# Side-chain replacements in a nanobody against a carrier domain-containing protein

A helical tyrosine stands out on the surface of the target, a carrier domain-containing protein, where three aromatic side chains of the starting nanobody gather around it. The site also includes a largely nonpolar helical patch and an aspartate. All structures and effects described here come from computation, and none is an experimental measurement.

Target sequence: MTSTAQLTGPALTDLVVSIYRETLGVAELDENSDFYEWGGDSLSAFRITARLEETLGVEVPVALVFAYPSPADLSSVVESDLVQV

Starting nanobody: QVQLQESGGGLVQPGGSLRLSCAASGFTSSSAVDSWVRQAPGEGREWVSSIFVDTGKTYYADSVKGRFTIARDNVKNTLYLLMDSLKSDDTAVYYCARVYRRGRVNVSWGQGTQVTVSS

This is the structural model for those sequences.
């Protein structure tokens, strides 16, 4: 289901931060926190992409979490390259 | 686009070693991120390791730290996974993946190479 709210810019980044916090179990995580440094693993990468796909209605390949490991970097590529098509 | 082909898999005894290769052809990017991902029978995909082409920074899943080494030969445009101290739990099809930009972000996957660790 495509979201009626267009999540862009800070709102999308905040969503990704909240997903990272819930998935990695770290409340103090912020938009610059690194997936690898904060305990990311295969299961958490899948959970992050699944949550994004549910909310945004677009496919988010799991490899993007590995390549863009902070919420700021991931939200930027999601906004520019995935949701704008 | 980027085409990836894995090789080097096979049957090995526990405690043994293998070197996997992933040859890349087509579009070349200095800012790519290369990864190894494996899938055991009846299981989901499991991330193994990543290397950032531009910085050389490497990351490993806890399950392989100290046993596996990811490396890249930029001249040959080839990604390697050096696997030591192999265990039966390492049995899987191993895939390489590349994330790169050519305008938009692209993800390419290889077809996989089988690694079997069996006594």
């Amino acid at each position: 289901m495509t979201s009626t709210a267009q999540l862009t810019g800070p709102a999308l980044t905040d969503l990704v931060v909240s997903i990272y916090r819930e998935t990695l179990g770290v409340a103090e995580l912020d938009e610059n926190s690194d997936f690898y440094e904060w305990g990311g693993d295969s299961l958490s990468a899948f959970r992050i992409t699944a949550r994004l796909e549910e909310t945004l209605g677009v496919e988010v390949p799991v490899a993007l979490v590995f390549a863009y490991p902070s919420p700021a970097d991931l939200s930027s590529v999601v906004e520019s390259d995935l949701v704008q098509v | 686009q980027v085409q990836l082909q894995e090789s080097g898999g096979g049957l090995v005894q526990p405690g043994g070693s293998l070197r996997l290769s992933c040859a890349a052809s087509g579009f070349t990017s200095s800012s790519a991120v290369d990864s190894w991902v494996r899938q055991a029978p009846g299981e989901g995909r499991e991330w193994v390791s990543s290397i950032f082409v531009d910085t050389g920074k490497t990351y490993y899943a806890d399950s392989v730290k100290g046993r596996f080494t990811i490396a890249r030969d930029n001249v040959k445009n080839t990604l390697y996974l050096l696997m030591d101290s192999l265990k039966s739990d390492d049995t899987a099809v191993y895939y390489c993946a590349r994330v790169y930009r050519r305008g938009r972000v692209n993800v390419s996957w290889g077809q996989g190479t089988q690694v079997t660790v069996s006594s």

Numbering is sequential along each chain and follows no antibody convention. The tyrosine is target Y36, met by binder W47, F52 and Y59, while CDR3 reaches across target A63, L64 and A67 toward D81. Each trial makes replacements in the best binder so far, called the parent.

## Trial 1: V33->Y/V99->R

Two binder valines are enlarged: V33 in CDR1, which rests on target A67, and V99 in CDR3, which touches target A63, L64 and A67. Predicted affinity falls sharply, and the variant cannot be placed reliably. Extra bulk or a buried charge probably suits this nonpolar patch poorly, though the two effects cannot be separated.

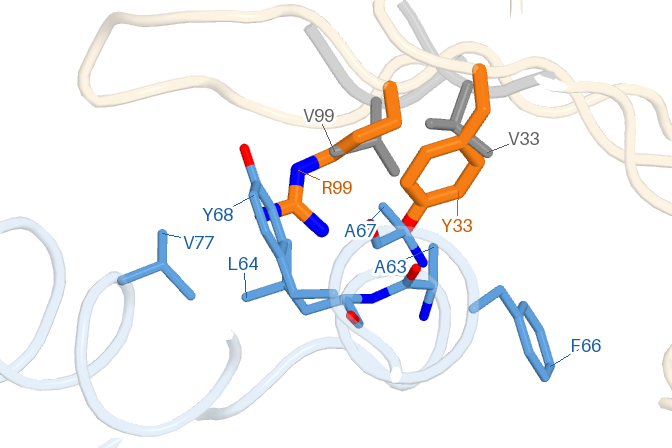
V33->Y/V99->R is overlaid on the parent's pose, with old side chains in gray, new ones in orange and target residues, including A63, L64 and A67, in blue. Dashes in these pictures mark polar contacts in a single prediction; some don't hold up in repeat predictions, and the text doesn't count them.

## Trial 2: F52->P/N106->Q

Binder F52 in CDR2 lies against target Y36, A67 and P69, whereas N106 in CDR3 has no lasting contact. The pair of replacements is strongly disfavored by the calculation, and no dependable binding geometry emerges. Proline removes an aromatic face and may distort the loop, but the glutamine could also contribute.

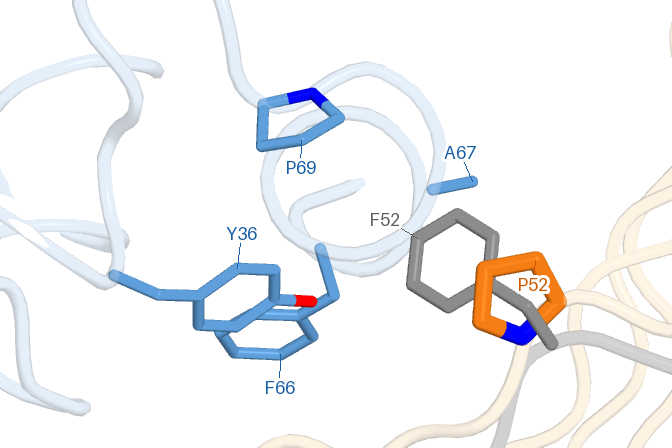
F52->P is shown with target Y36, F66, A67 and P69.

## Trial 3: Y59->V

Valine replaces the CDR2 tyrosine that leans on target Y36. The modelled interaction gets much weaker, leaving the nanobody's placement uncertain. A short, branched side chain probably cannot reproduce the contact between two rings.

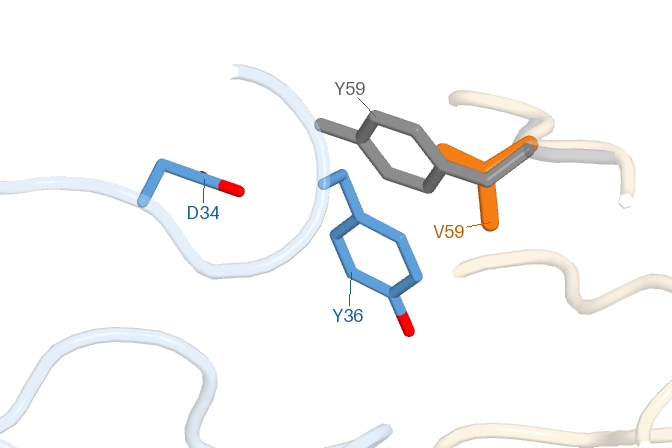
Y59->V is overlaid on the parent's pose beside target D34 and Y36.

## Trial 4: S35->Y

Binder S35 in CDR1 only grazes target F66. With tyrosine here, predicted affinity rises, and the variant becomes the parent.

The new ring packs against target A63 and F66, and binder S50 now touches and hydrogen-bonds to target Y36. Binder R45, W47 and F52 lose their packing on target F46, S42 and A67, respectively. The added nonpolar contact and hydrogen bond plausibly outweigh these losses.

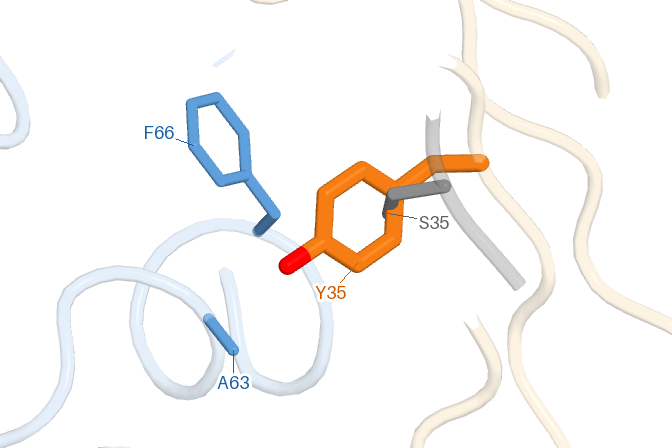
S35->Y is shown with target A63 and F66.

## Trial 5: V105->E

Binder V105 in CDR3 sits among target L64, Y68, V77 and D81, with a backbone hydrogen bond to D81. Glutamate is computed to be highly unfavorable, and the complex has no trustworthy arrangement. The likely cause is a carboxylate forced into mostly hydrophobic surroundings beside another negative charge.

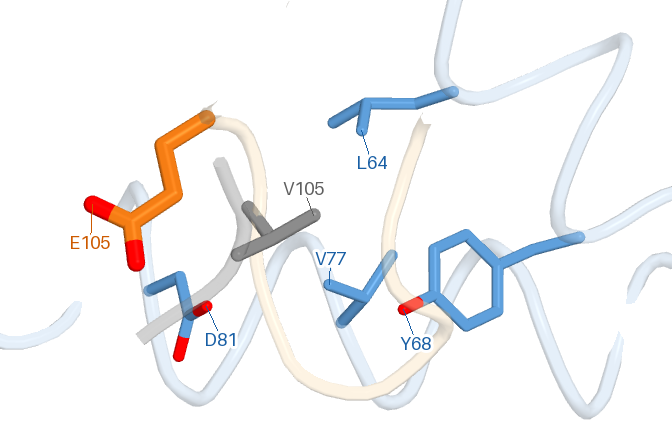
V105->E is overlaid on the parent's pose among target L64, Y68, V77 and D81.

## Trial 6: S29->F

Phenylalanine replaces a CDR1 serine that makes no persistent contact with the target. Predicted affinity is essentially unchanged, and the parent is kept. The ring finds no partner either, presumably because it lies too far from the interface.

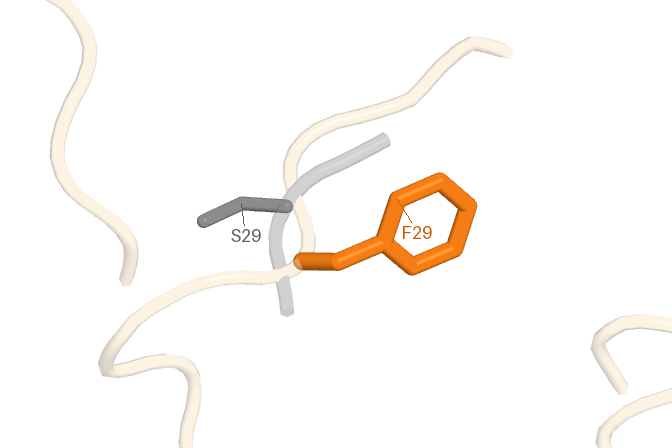
S29->F is shown with no target residue near enough to draw.

## Trial 7: Y35->S/S50->T

Binder Y35, packed against target A63 and F66, returns to serine, while S50 in CDR2, hydrogen-bonded to target Y36, becomes threonine. The combination is favored by the calculation and becomes the parent, differing from the start only by S50->T.

S35 again skims target F66, and T50 lightly touches target Y36 and F66. The three packing contacts lost in trial 4 return, while binder F52 leaves target P69 and binder V107 leaves target A63. The advantage over the start belongs to threonine, although its faint contacts do not explain it. Its extra methyl group may help settle neighboring side chains.

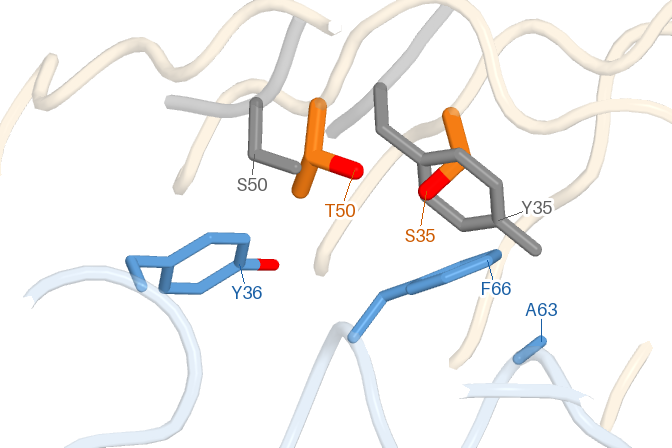
Y35->S/S50->T is shown with target Y36, A63 and F66.

## Trial 8: T50->S/N106->Q

Binder T50, in light contact with target Y36 and F66, reverts to serine, and N106, which has no regular partner, becomes glutamine. Predicted affinity is much lower. Both new residues behave like the old ones at the interface, so the contacts offer no explanation. Losing threonine probably matters, but N106->Q is never tested alone and may share the cost.

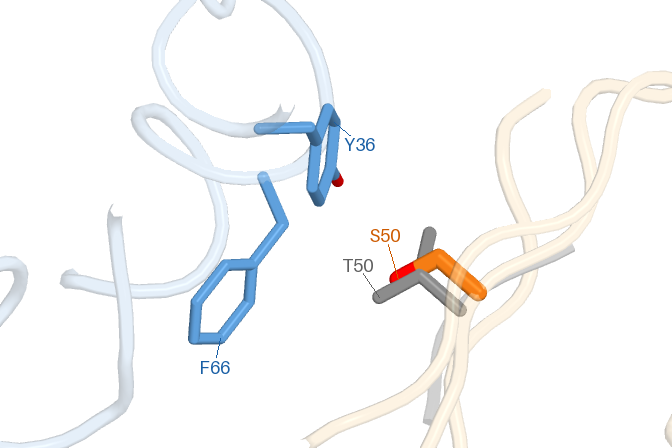
T50->S is shown with target Y36 and F66.

## Trial 9: Y59->P

In the parent, which retains T50, proline replaces the tyrosine lying against target Y36. The modelled interaction gets weaker.

Proline still touches Y36. Binder T50 gains a hydrogen bond to that residue, binder F52 reaches target P69, and binder K57 forms a salt bridge with target D34. However, binder W47 and V107 lose their packing on target S42 and P61. The nanobody appears to shift, with gains that do not repay the missing ring and lost packing.

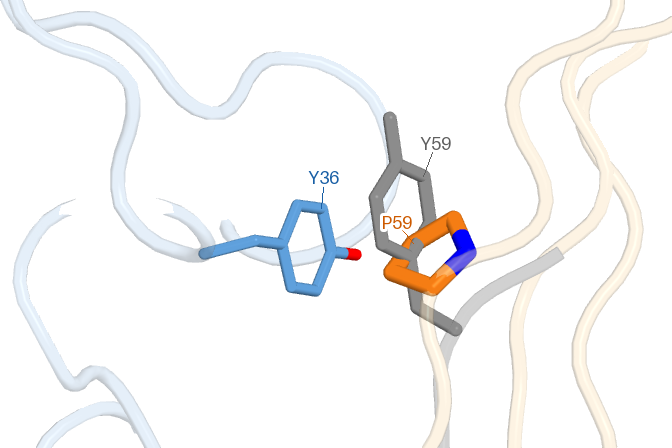
Y59->P is shown with target Y36.

## Trial 10: V99->I

Isoleucine adds one carbon to binder V99, which covers target A63, L64 and A67. Predicted affinity falls.

I99 keeps both alanines but loses L64, and binder R45, W47 and V107 no longer pack against target F46, S42 and P61. Binder T50 engages target Y36 more closely, and binder F52 gains target P69. The space seems fitted so closely to valine that even a small addition displaces the binder.

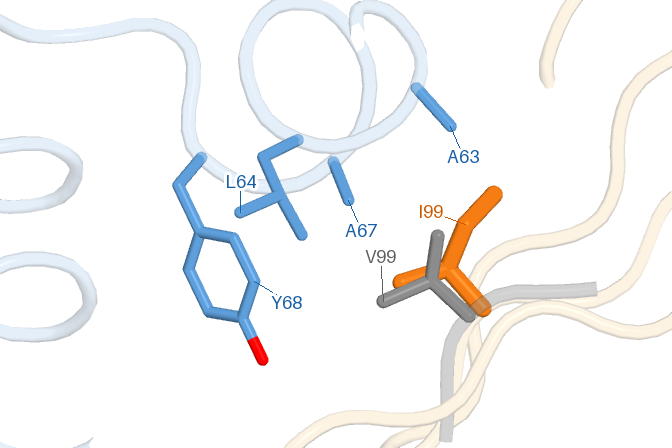
V99->I is shown with target A63, L64, A67 and Y68.

## Trial 11: F52->I

The parent's F52 spans target Y36 and A67. Its replacement by isoleucine is computed to be unfavorable. I52 loses both partners and merely brushes target F66, suggesting that hydrophobicity is insufficient without the ring's reach and flat face.

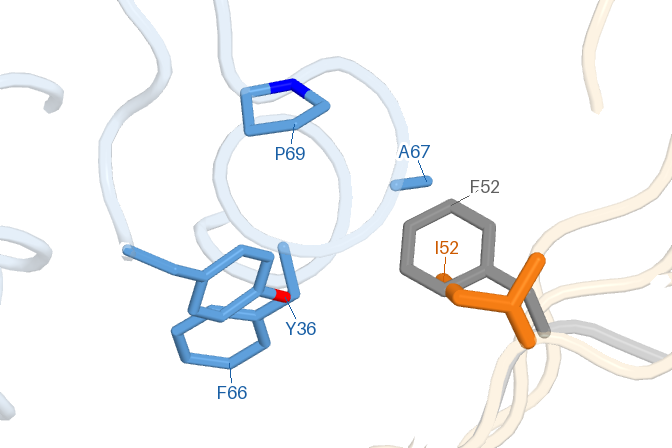
F52->I is shown with target Y36, F66, A67 and P69.

## Trial 12: R104->H

Binder R104 in CDR3 rests on target D81 and hydrogen-bonds to its backbone. Histidine leaves predicted affinity about level and is not carried forward. It also touches and hydrogen-bonds to D81, although binder V105 loses target L64. Because histidine is usually neutral, a full positive charge may be unnecessary here.

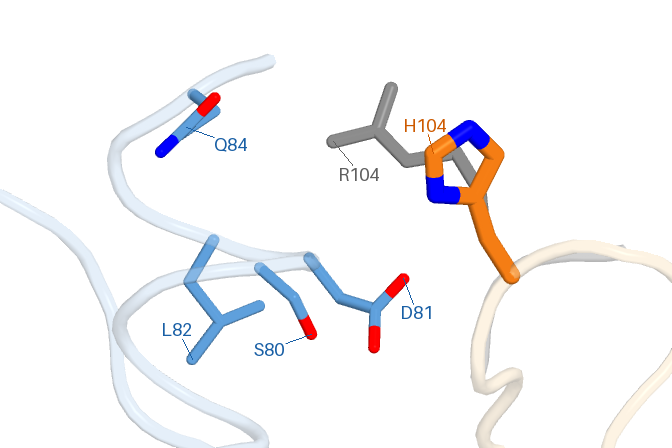
R104->H is shown with target S80, D81, L82 and Q84.

## Trial 13: V33->F/V107->L

Larger hydrophobic residues replace binder V33, which contacts target A67, and V107 in CDR3, which now contacts target P61 and L64. The calculation strongly disfavors the pair and yields no credible placement. Crowding at position 33 would fit trial 1 as well, but neither trial isolates it.

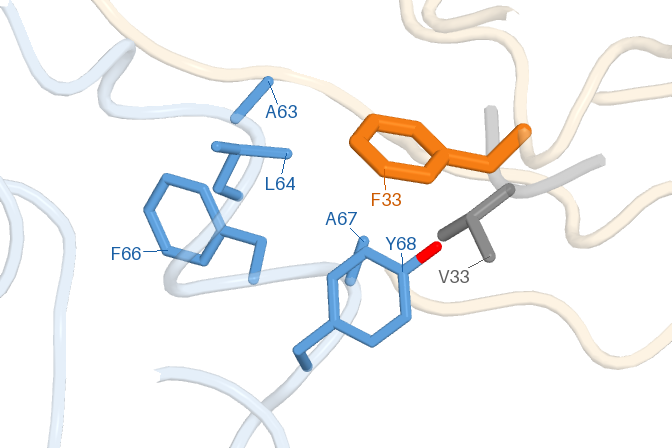
V33->F is shown with target A63, L64, F66, A67 and Y68.

## Trial 14: F52->L/R104->K

Leucine replaces binder F52, which touches target Y36 and A67, and lysine replaces binder R104, the partner of the target D81 backbone. Predicted affinity is lower. L52 holds no stable contact, while K104 stays against D81 without the hydrogen bond. Either loss could be responsible, even though both replacements preserve the general chemical class.

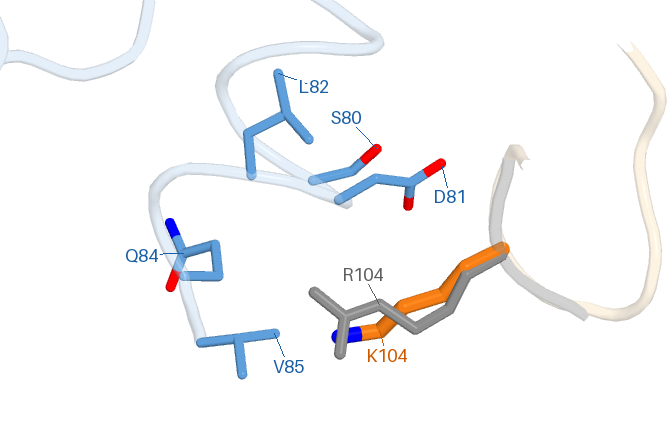
R104->K is shown with target S80, D81, L82, Q84 and V85.

## Trial 15: V33->D

Aspartate takes the place of the binder valine resting on target A67. Predicted affinity falls steeply, and the binding orientation is left unresolved. The two side chains are similar in size, so the likely penalty is stripping water from a charge beside an alanine methyl group.

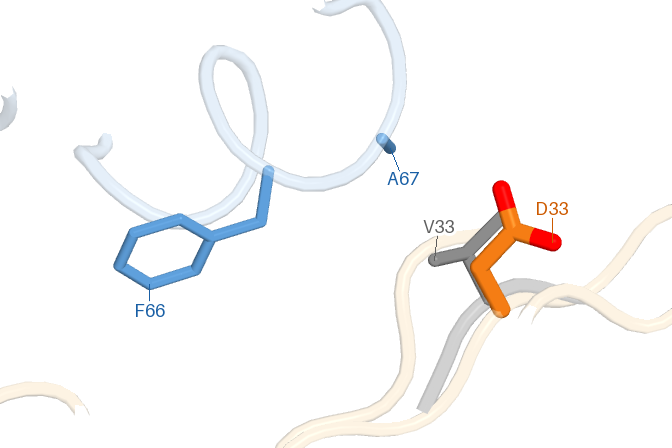
V33->D is overlaid on the parent's pose beside target F66 and A67.

## Trial 16: Y59->I

Binder Y59, packed against target Y36, becomes isoleucine. The modelled interaction gets far weaker, with no reliable structure for the complex. As with valine, a branched aliphatic group seems a poor substitute for the tyrosine ring.

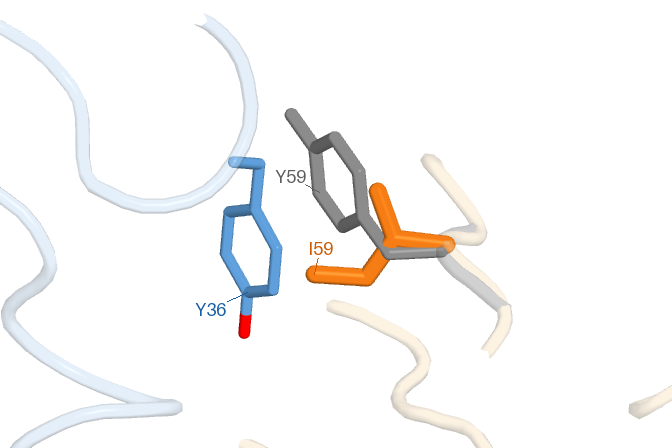
Y59->I is overlaid on the parent's pose beside target Y36.

## Trial 17: F52->T

A small, polar threonine replaces the binder phenylalanine bridging target Y36 and A67. This is disfavored by the calculation. T52 has no sustained contact with the target, probably because it is too short to cross the space the ring filled.

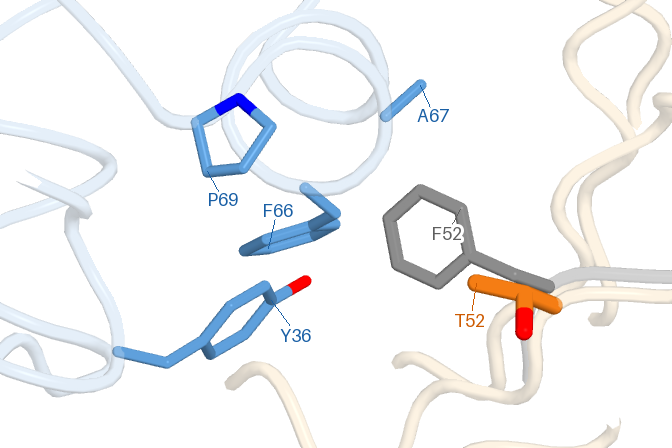
F52->T is shown with target Y36, F66, A67 and P69.

## Trial 18: Y59->M

Methionine puts a long, flexible chain where binder Y59 meets target Y36. Predicted affinity is far lower, and the nanobody cannot be positioned with confidence. Since methionine is unbranched, the shared problem at this position is more probably the loss of tyrosine than branching.

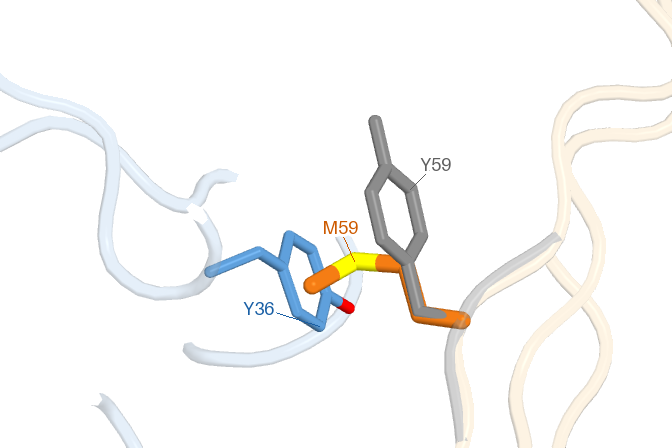
Y59->M is overlaid on the parent's pose beside target Y36.

## Trial 19: S35->T

Threonine adds a methyl group to binder S35, which just reaches target F66. The replacement is computed to be roughly neutral, so the parent stays. T35 packs more fully against F66, but the extra contact apparently adds little.

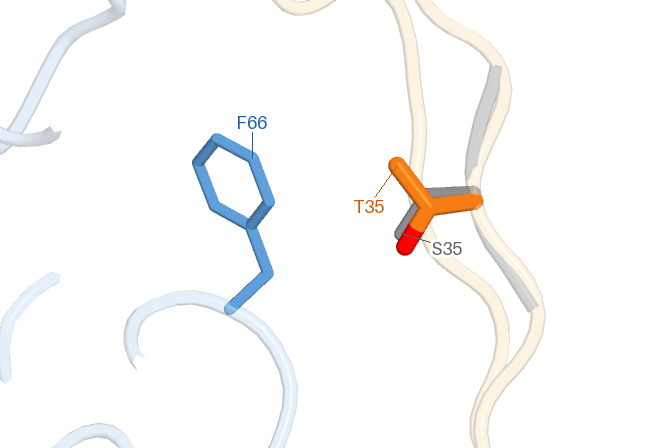
S35->T is shown with target F66.

## The resulting design: S50->T

The best design overall comes from trial 7 and carries only S50->T. Its predicted affinity is higher than that of the starting nanobody, and its interface is modelled with moderate confidence.

Final nanobody: QVQLQESGGGLVQPGGSLRLSCAASGFTSSSAVDSWVRQAPGEGREWVSTIFVDTGKTYYADSVKGRFTIARDNVKNTLYLLMDSLKSDDTAVYYCARVYRRGRVNVSWGQGTQVTVSS

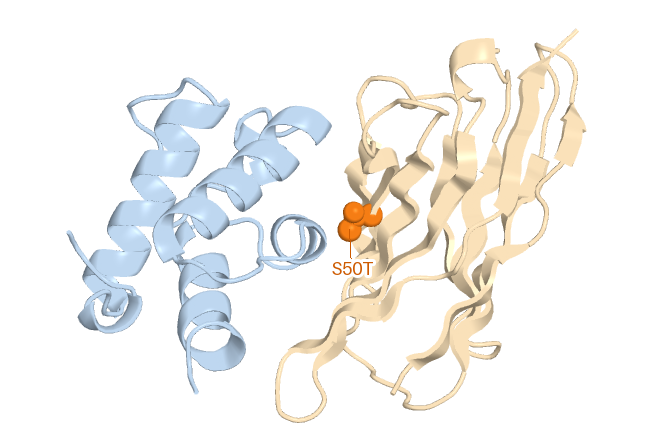
The final complex is shown with the target in pale blue, the binder in pale orange and the S50->T side chain as orange spheres.

## What this target wants from a binder

Around target Y36, the predictions favor keeping the aromatic binder residues F52 and Y59, with threonine preferred to serine at position 50 when S35 is present. Binder position 35 accepts serine or threonine alongside T50. Tyrosine there is favorable with S50 but untested with T50.

Over the target's nonpolar patch, the predictions favor the compact valines at binder positions 33, 99, 105 and 107, although the evidence for 107 comes only from a paired replacement. At target D81, they accept a hydrogen-bonding arginine or histidine at binder position 104.

The modelled interface also includes a salt bridge from binder R101 to target D81, and framework contacts from W47 to target Y36, S42 and F66, from R45 to target F46, and from W109 to target V62. No trial probes these binder positions.

The predictions argue against negative charge at binder positions 33 and 105, extra bulk at 99 and possibly 33, and removal of either aromatic ring at 52 or 59.